The target is a CMP/dCMP-type deaminase domain-containing protein from the Parcubacteria group.

Target sequence: MDLDRIWKLKKRLLGQIAHGQRQDAFSPRPDKPFDVGAGLVVLTPKRELACIGASNFKERVGPRQHMCPDHCAEMFGIKMARKMKSRIIGMVIEAPPQADDFSGYFKEGVTVSCGFCRYEYRRELKDPESPLTADTWLRFNHPTNRKKLLEKRVSAFLALFPNDPKQLDPKHLVNRGGP

Starting nanobody, numbered sequentially along the chain: EVQLQASGGGLVQAGGSLRLSCAASGRTLGLLQMAWFRQAPGKEREFVTAIILNIGNTSYTDSVKGRFTISRDNAKNTVYLEMNSLKPEDTAVYYCATLPPNLIPLDLKPESFDYWGQGTQVTVSS

Structure prediction before any mutation:
Amino acid sequence: MDLDRIWKLKKRLLGQIAHGQRQDAFSPRPDKPFDVGAGLVVLTPKRELACIGASNFKERVGPRQHMCPDHCAEMFGIKMARKMKSRIIGMVIEAPPQADDFSGYFKEGVTVSCGFCRYEYRRELKDPESPLTADTWLRFNHPTNRKKLLEKRVSAFLALFPNDPKQLDPKHLVNRGGP
Amino acid sequence: EVQLQASGGGLVQAGGSLRLSCAASGRTLGLLQMAWFRQAPGKEREFVTAIILNIGNTSYTDSVKGRFTISRDNAKNTVYLEMNSLKPEDTAVYYCATLPPNLIPLDLKPESFDYWGQGTQVTVSS
């Protein structure tokens, strides 16, 4: 099975799923909403394809969105794939444009995964049972400008952030939630 | 758990029309895909049509394209199947189906769906 071909065929649908999932997102700061959606394509143990739709704060856990990894759209999608014992071929993420560049790096004017999610990706890559692999595709879409995007394999994406901390200390985290 | 209630079947002459409904209840938050399958006597259950609820994307088996239309009413957690230009070969028990929240199967086979409604009979006479 050619996973790169599946990714190329499905990434447009995953973008539509990610966009739709933003409708289900919950932001604890109504004056500064940060609604994120993700669409994932996975390969199950039975070698069947499925898609996952995910959003941030779907269960309304509280105001500490940056300290609660199970409620990021990316991490919720990974958690779902893990429950399915599936491999993630790729995921498309759509987030609102940041009002400032405070949350860290993003390319081509696209909001990318925050420092906490990137730390979690690195942890997932060390786990041989993880649904996430170094070759998993990540695509970050701008919500209104289709020319603004970033698409990298997980390994190449993480290489854009060589100065990420090796240990996650909550008091050193920068608020990604925007304005 | 999700419960599905299919309705709207009946007897109609060839060339006629019917509208099927599938209402979802129970744990419906986050459902992403609803599908219709049908089973004619002596045959296996086959895919007819599906819709992705939050984006409206639809799929149809070739034999029903242009004649059947799937649609949704998210406020009522209900999916509809408008069947026009019915043929005797459309005679079957029609079933609606879904999966647990947040999942969309890419292989639209009966084995990919976890929750099923009771069937509703559609009979198309010559």
């Amino acid at each position: 099975m050619d996973l790169d071909r599946i990714w190329k065929l499905k990434k447009r649908l995953l973008g539509q799923i990610a966009h739709g999932q933003r409708q289900d997102a919950f932001s604890p700061r109504p004056d500064k909403p940060f609604d994120v959606g993700a669409g994932l394509v996975v390969l199950t143990p039975k070698r069947e394809l499925a898609c996952i739709g995910a959003s941030n704060f779907k269960e309304r856990v509280g105001p500490r969105q940056h300290m609660c990894p199970d409620h990021c759209a990316e991490m919720f999608g990974i958690k779902m794939a893990r429950k399915m014992k599936s491999r993630i071929i790729g995921m498309v993420i759509e987030a609102p444009p940041q009002a400032d560049d405070f949350s860290g790096y993003f390319k081509e004017g696209v909001t990318v995964s925050c420092g906490f999610c990137r730390y979690e990706y690195r942890r997932e890559l060390k786990d041989p049972e993880s649904p996430l692999t170094a070759d998993t595709w990540l695509r970050f879409n701008h919500p209104t400008n289709r020319k603004k995007l970033l698409e990298k394999r997980v390994s190449a994406f993480l290489a854009l952030f060589p100065n990420d901390p090796k240990q996650l200390d909550p008091k050193h985290l920068v608020n990604r939630g925007g304005p | 758990e999700v419960q599905l209630q299919a309705s709207g079947g009946g007897l109609v002459q060839a060339g006629g029309s019917l509208r099927l409904s599938c209402a979802a209840s129970g744990r419906t938050l986050g459902l992403l895909q609803m599908a219709w399958f049908r089973q004619a006597p002596g045959k296996e259950r086959e895919f007819v049509t599906a819709i992705i609820l939050n984006i409206g994307n639809t799929s149809y088996t070739d034999s029903v394209k242009g004649r059947f239309t799937i649609s949704r009413d998210n406020a009522k957690n209900t999916v509809y199947l408008e069947m026009n230009s019915l043929k005797p070969e459309d005679t079957a028990v029609y079933y609606c189906a879904t999966l647990p929240p947040n999942l969309i199967p890419l292989d639209l086979k009966p084995e990919s769906f976890d929750y099923w409604g009771q069937g509703t009979q559609v009979t198309v006479s010559s």

All structures and effects on binding here are a model's predictions, not measurements.

What does I55->V do in the binder's CDR2? The isoleucine rests against Q16 and I17 on a target helix.

Result: Computed binding goes down sharply, and the model cannot place the binder reliably. Valine is only one carbon smaller, so the isoleucine's full reach may be needed to meet the helix.

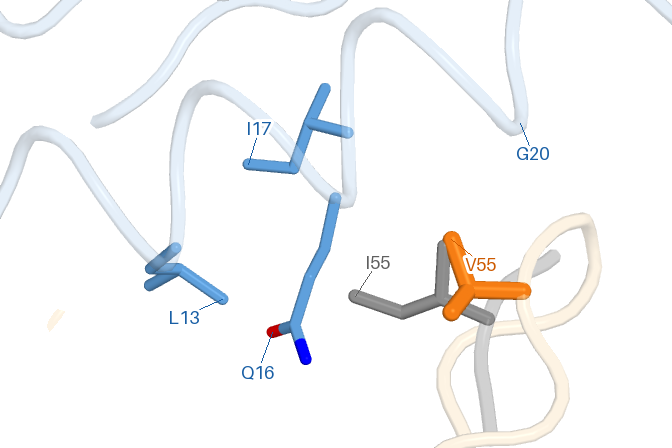
I55->V beside target Q16 and I17, with the old side chain in gray, the new one in orange and target residues in blue. Only one of the repeated predictions is pictured each time, with dashes for its possible hydrogen bonds; the description keeps to bonds found in a majority of the models.

How does N102->Q fare in CDR3? The asparagine touches target F76 and hydrogen-bonds to the backbone of target G53 twice, through its own backbone and its side chain.

Result: The substitution is expected to hurt. Glutamine keeps the backbone bond and touches target G53, F76 and M80, but the side-chain bond is gone. Its extra carbon probably carries the amide out of position.

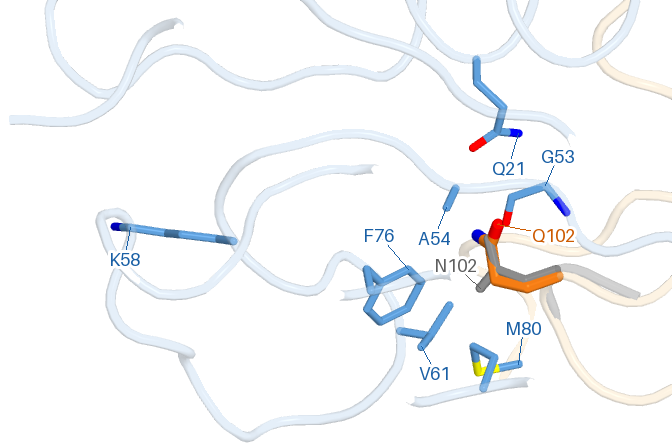
N102->Q with target G53, F76 and M80.

What about N102->Y, which puts an aromatic ring in place of the amide bonded to target G53?

Result: Computed binding goes down. The backbone bond and the contact with target F76 survive, but the side-chain bond does not, and binder N54 loses touch with target G20. The ring apparently cannot make up for the amide.

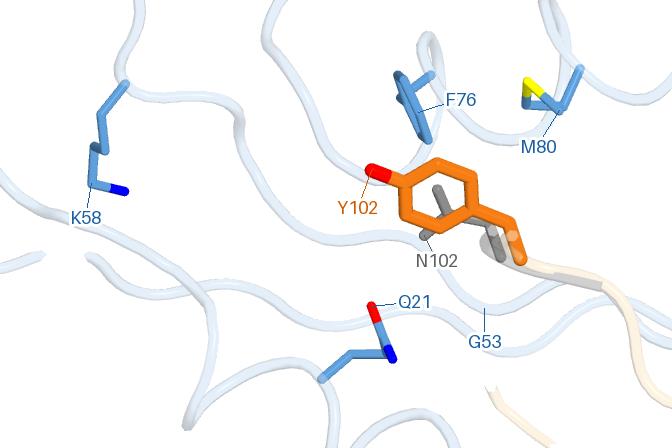
N102->Y with target G53, F76 and M80.

Next door, binder L103 lies against the target's helical M80 and M84. What happens with L103->H?

Result: This is expected to hurt badly, and no dependable binding arrangement emerges. Two methionines make a greasy surface, which likely suits leucine better than a flat, polar imidazole.

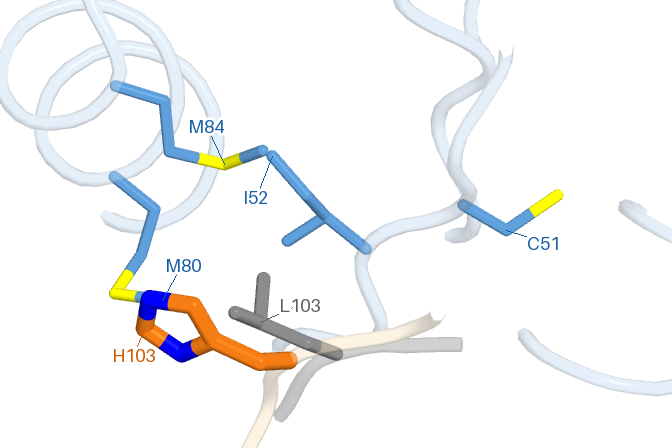
L103->H, laid onto the earlier design's pose, near target M80 and M84.

Binder L106 nestles against target K10, L49, A50 and C51, and its backbone hydrogen-bonds to that of L49. What does L106->Q change?

Result: Computed binding falls steeply, leaving the binder's position uncertain. The site is largely nonpolar, so a glutamine amide would probably give up water without finding a partner.

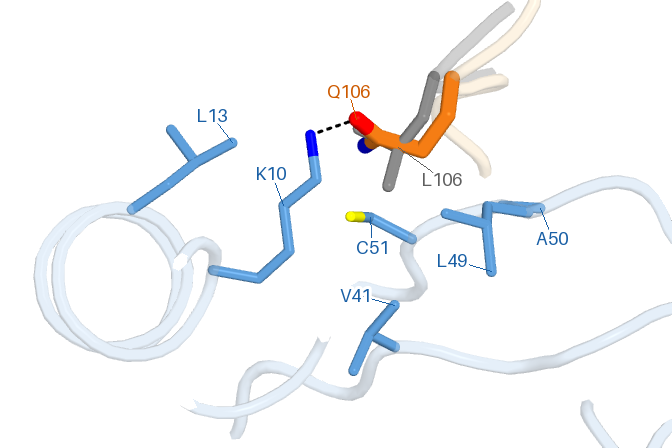
L106->Q among target K10, L49, A50 and C51.

In CDR2, N57 only grazes target L13 and Q16. How does N57->Q compare?

Result: It is expected to hurt. Glutamine grazes the same two residues, while binder I55 loses its contact with target I17. The longer side chain may nudge the loop away from the helix.

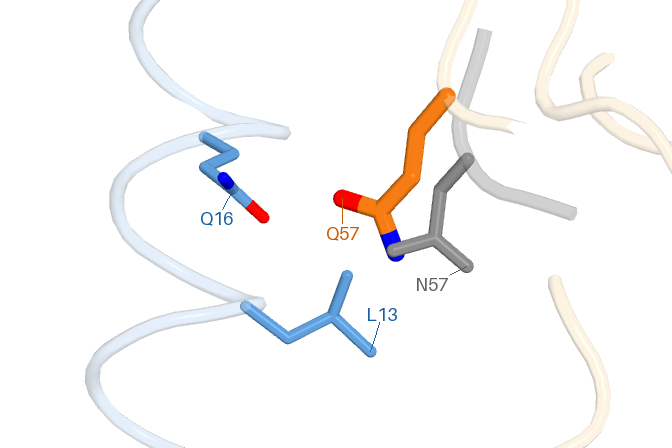
N57->Q near target L13 and Q16.

What does I55->N do to the binder's contact with target Q16 and I17?

Result: Computed binding drops a long way, with no trustworthy placement of the binder. Taken with the valine candidate, this suggests that the spot needs both nonpolar character and enough length.

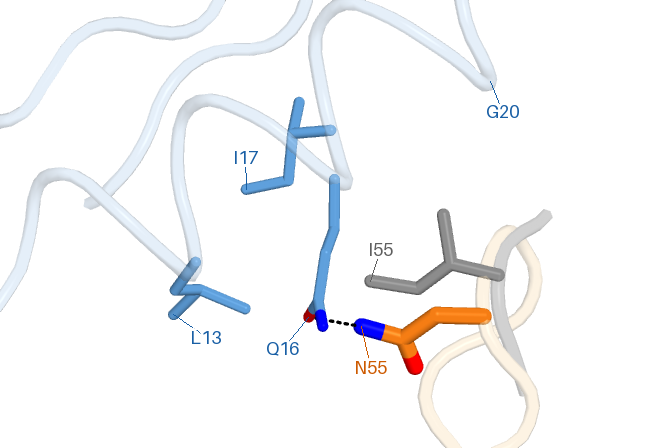
I55->N beside target Q16 and I17.

In CDR1, L29 makes no consistent contact with the target. What comes of L29->E?

Result: Computed binding goes up, and this candidate becomes the running best. The glutamate just brushes target K58, and binder L32 gains a contact with target Q21. Attraction to the lysine may contribute, as may a shift in the loop, but no salt bridge appears.

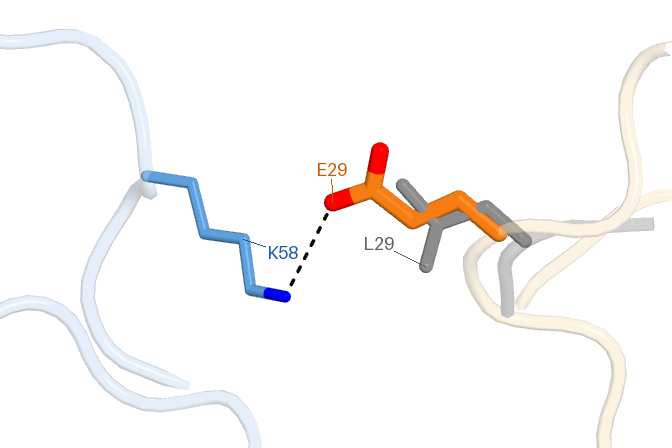
L29->E with target K58.

With E29 carried forward, how does L106->R fare where the leucine meets target K10 and the L49 to C51 stretch?

Result: The substitution is expected to hurt severely, and the model finds no convincing complex. Arginine is long and charged, probably a poor match for a nonpolar site bordered by a lysine.

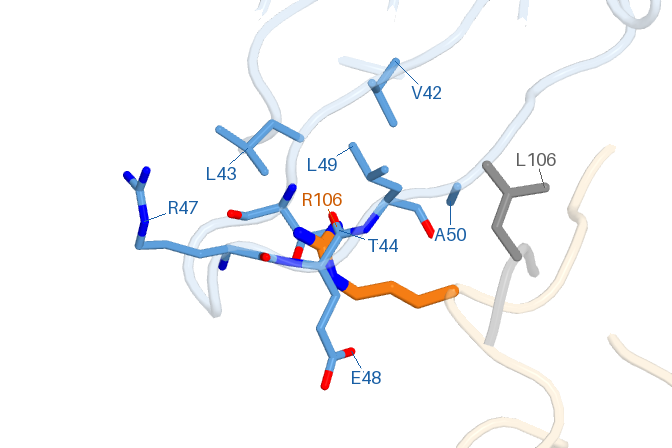
L106->R, laid onto the earlier design's pose, near target E48, L49 and A50.

What about N102->D? In the running best, the asparagine lies against target G53 and F76 and makes both hydrogen bonds to G53.

Result: Computed binding plunges, and the binder has no reliable pose. Aspartate has nearly the same shape, but it is charged and lacks the amide NH2. The likely lesson is that this side chain must donate a hydrogen bond to the target backbone.

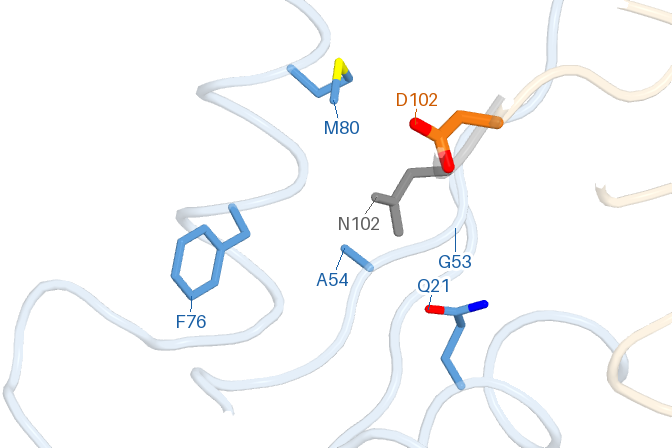
N102->D with target G53, A54 and F76.

Binder I104 touches target I17 and C51, and pairs backbone to backbone with C51. What is the effect of I104->Y?

Result: A large loss of binding is predicted, with no well-defined complex. The isoleucine sits where a target helix meets a strand, and tyrosine may be too bulky to fit while the backbones stay paired.

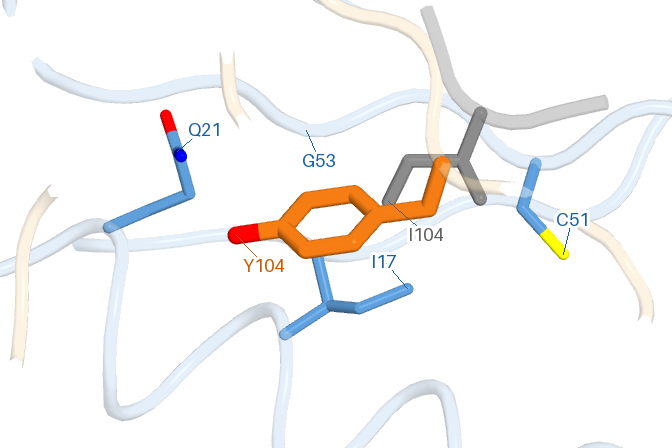
I104->Y with target I17 and C51.

What does L106->A do, trimming the side chain that touches target K10, L49, A50 and C51?

Result: Computed binding goes down. Alanine keeps the backbone bond but touches only target L49, and binder L32 lets go of target Q21. Underfilling this site seems less costly than putting glutamine or arginine into it.

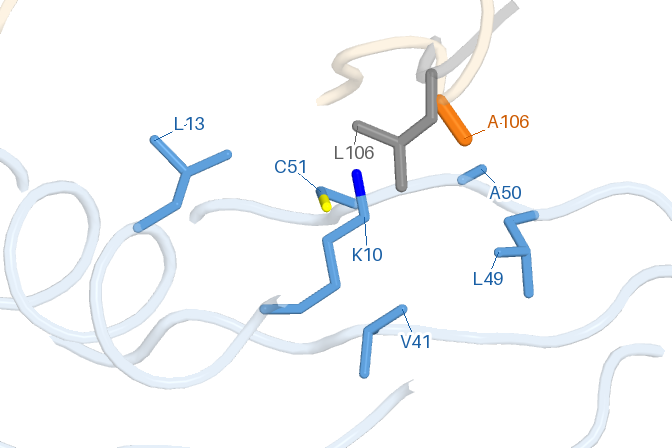
L106->A among target K10, L49, A50 and C51.

Further along CDR3, E111 has no lasting contact with the target. How does E111->S turn out?

Result: It is expected to help, and S111 joins E29 in the running best. Serine makes no lasting contact either, so the contacts do not explain the gain.

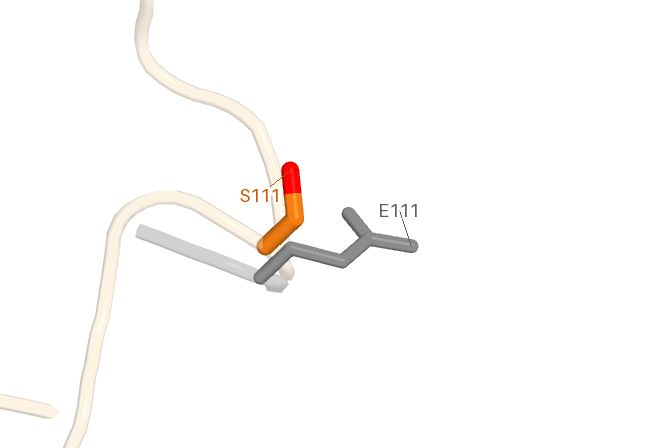
E111->S, with no target residue close enough to be drawn.

In the running best, CDR2 residue N54 sits against target G20 and hydrogen-bonds to target Q21. What happens with N54->V?

Result: Computed binding goes down a great deal. Valine touches both residues but makes no hydrogen bond, and binder L103 comes off target M80. Losing the polar link may unsettle how the two loops sit on the target.

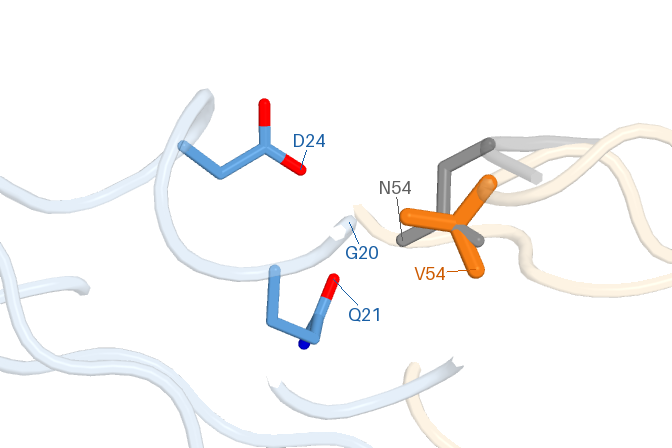
N54->V with target G20 and Q21.

How does N102->R compare with the asparagine, which bonds twice to target G53 and touches F76?

Result: This is expected to hurt considerably. Arginine keeps the backbone bond, touches target G53, F76 and M80, and hydrogen-bonds to target Q21. However, the side-chain bond to G53 goes, binder N54 loses its own bond to Q21, and binder I55 loses target I17. The new contacts seem to come at the expense of more useful ones.

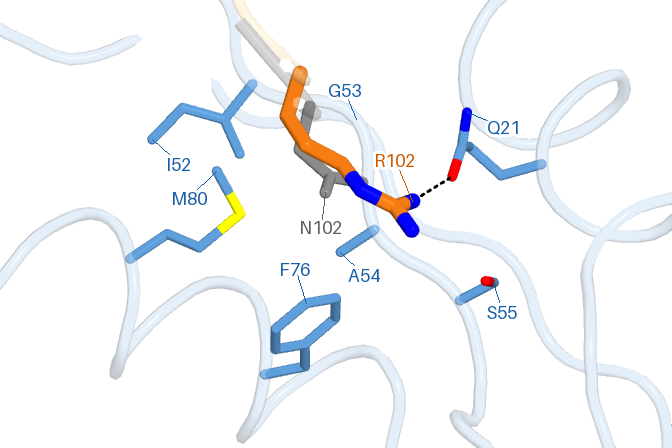
N102->R with target Q21, G53, F76 and M80.

And N102->F, a wholly nonpolar ring at the same spot by target G53 and F76?

Result: Computed binding is far lower. Phenylalanine touches only target M80, and both bonds to G53 vanish. Binder N54 loses target G20, binder L103 loses M80, and binder L106 loses its backbone bond to target L49. Such widespread changes suggest that the binder shifts out of register.

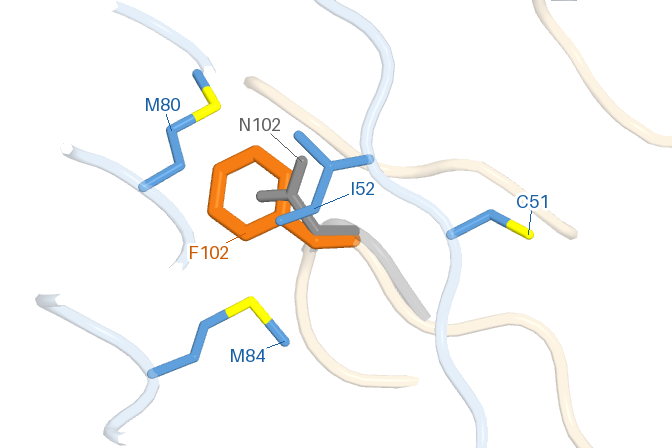
N102->F near target M80 and M84, with the old binder laid onto the new pose.

Binder P105, between I104 and L106, makes only glancing contact with target L49 and A50. What does P105->S do?

Result: Computed binding goes up, and S105 is added to the running best. Serine merely skims L49, so new contacts do not account for the gain. Removing the proline ring might let the neighbors settle more easily against the target strand.

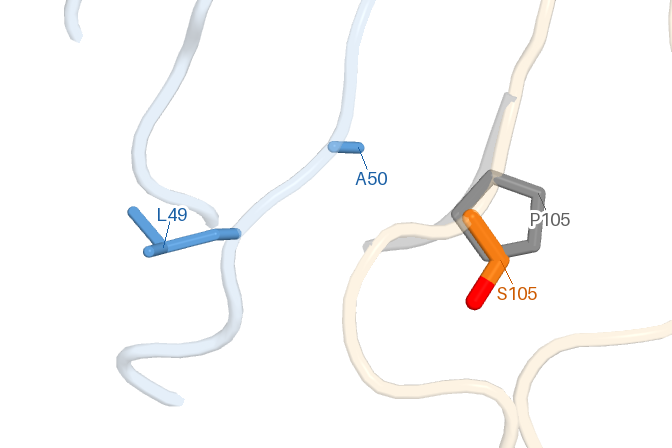
P105->S with target L49 and A50.

What follows from L106->G, which removes the side chain lying against target K10, L49, A50 and C51?

Result: It is expected to hurt. The backbone bond to L49 remains, but all the packing is lost. As with alanine, the backbone pairing seems to tolerate a small residue, while leucine adds useful nonpolar contact.

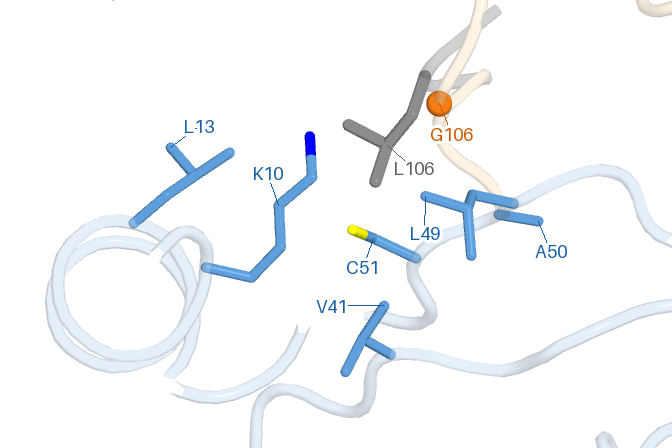
L106->G among target K10, L49, A50 and C51.

The best design overall carries L29->E/P105->S/E111->S. Its computed binding is far better than the start's, and its interface is modelled with confidence.

Final sequence: EVQLQASGGGLVQAGGSLRLSCAASGRTEGLLQMAWFRQAPGKEREFVTAIILNIGNTSYTDSVKGRFTISRDNAKNTVYLEMNSLKPEDTAVYYCATLPPNLISLDLKPSSFDYWGQGTQVTVSS

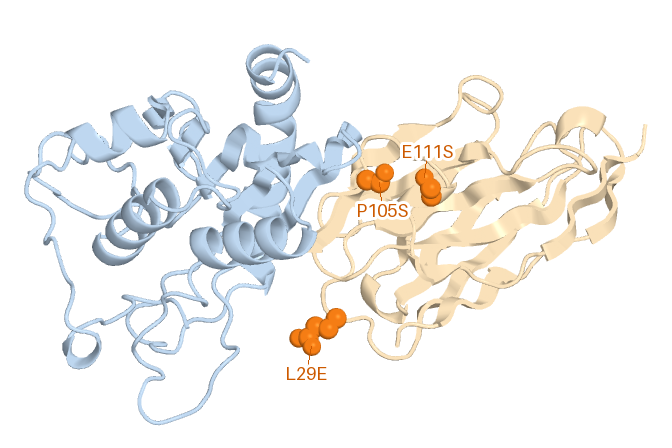
The final complex, with the target in pale blue, the binder in pale orange and the side chains that differ from the start as orange spheres.

For this target, the predictions favor a CDR3 that runs along the strand, with binder N102, I104 and L106 bonded backbone to backbone with target G53, C51 and L49. Position 102 favors asparagine, the only residue tried whose side chain also bonds to G53. Aliphatic side chains supply the packing: binder L103 on target M80 and M84, I104 on target I17 and C51, and L106 between target K10 and the strand.

On the target's helix, the predictions favor binder I55 against Q16 and I17, flanked by short amides. In the final model, binder N54 bonds to target Q21 and binder N57 to target Q16. Binder L32 also touches target G53, and binder K109 forms a salt bridge with target E48, which lies close to the like-charged binder D107. Those three binder positions are untested.

The changes to avoid are polar or charged side chains at the nonpolar contacts, smaller ones at 55 or 106, a bulky ring at 104, and replacing the interface asparagines. The predicted gains all come from positions with little or no target contact, so the model favors keeping the core and adjusting the residues around it.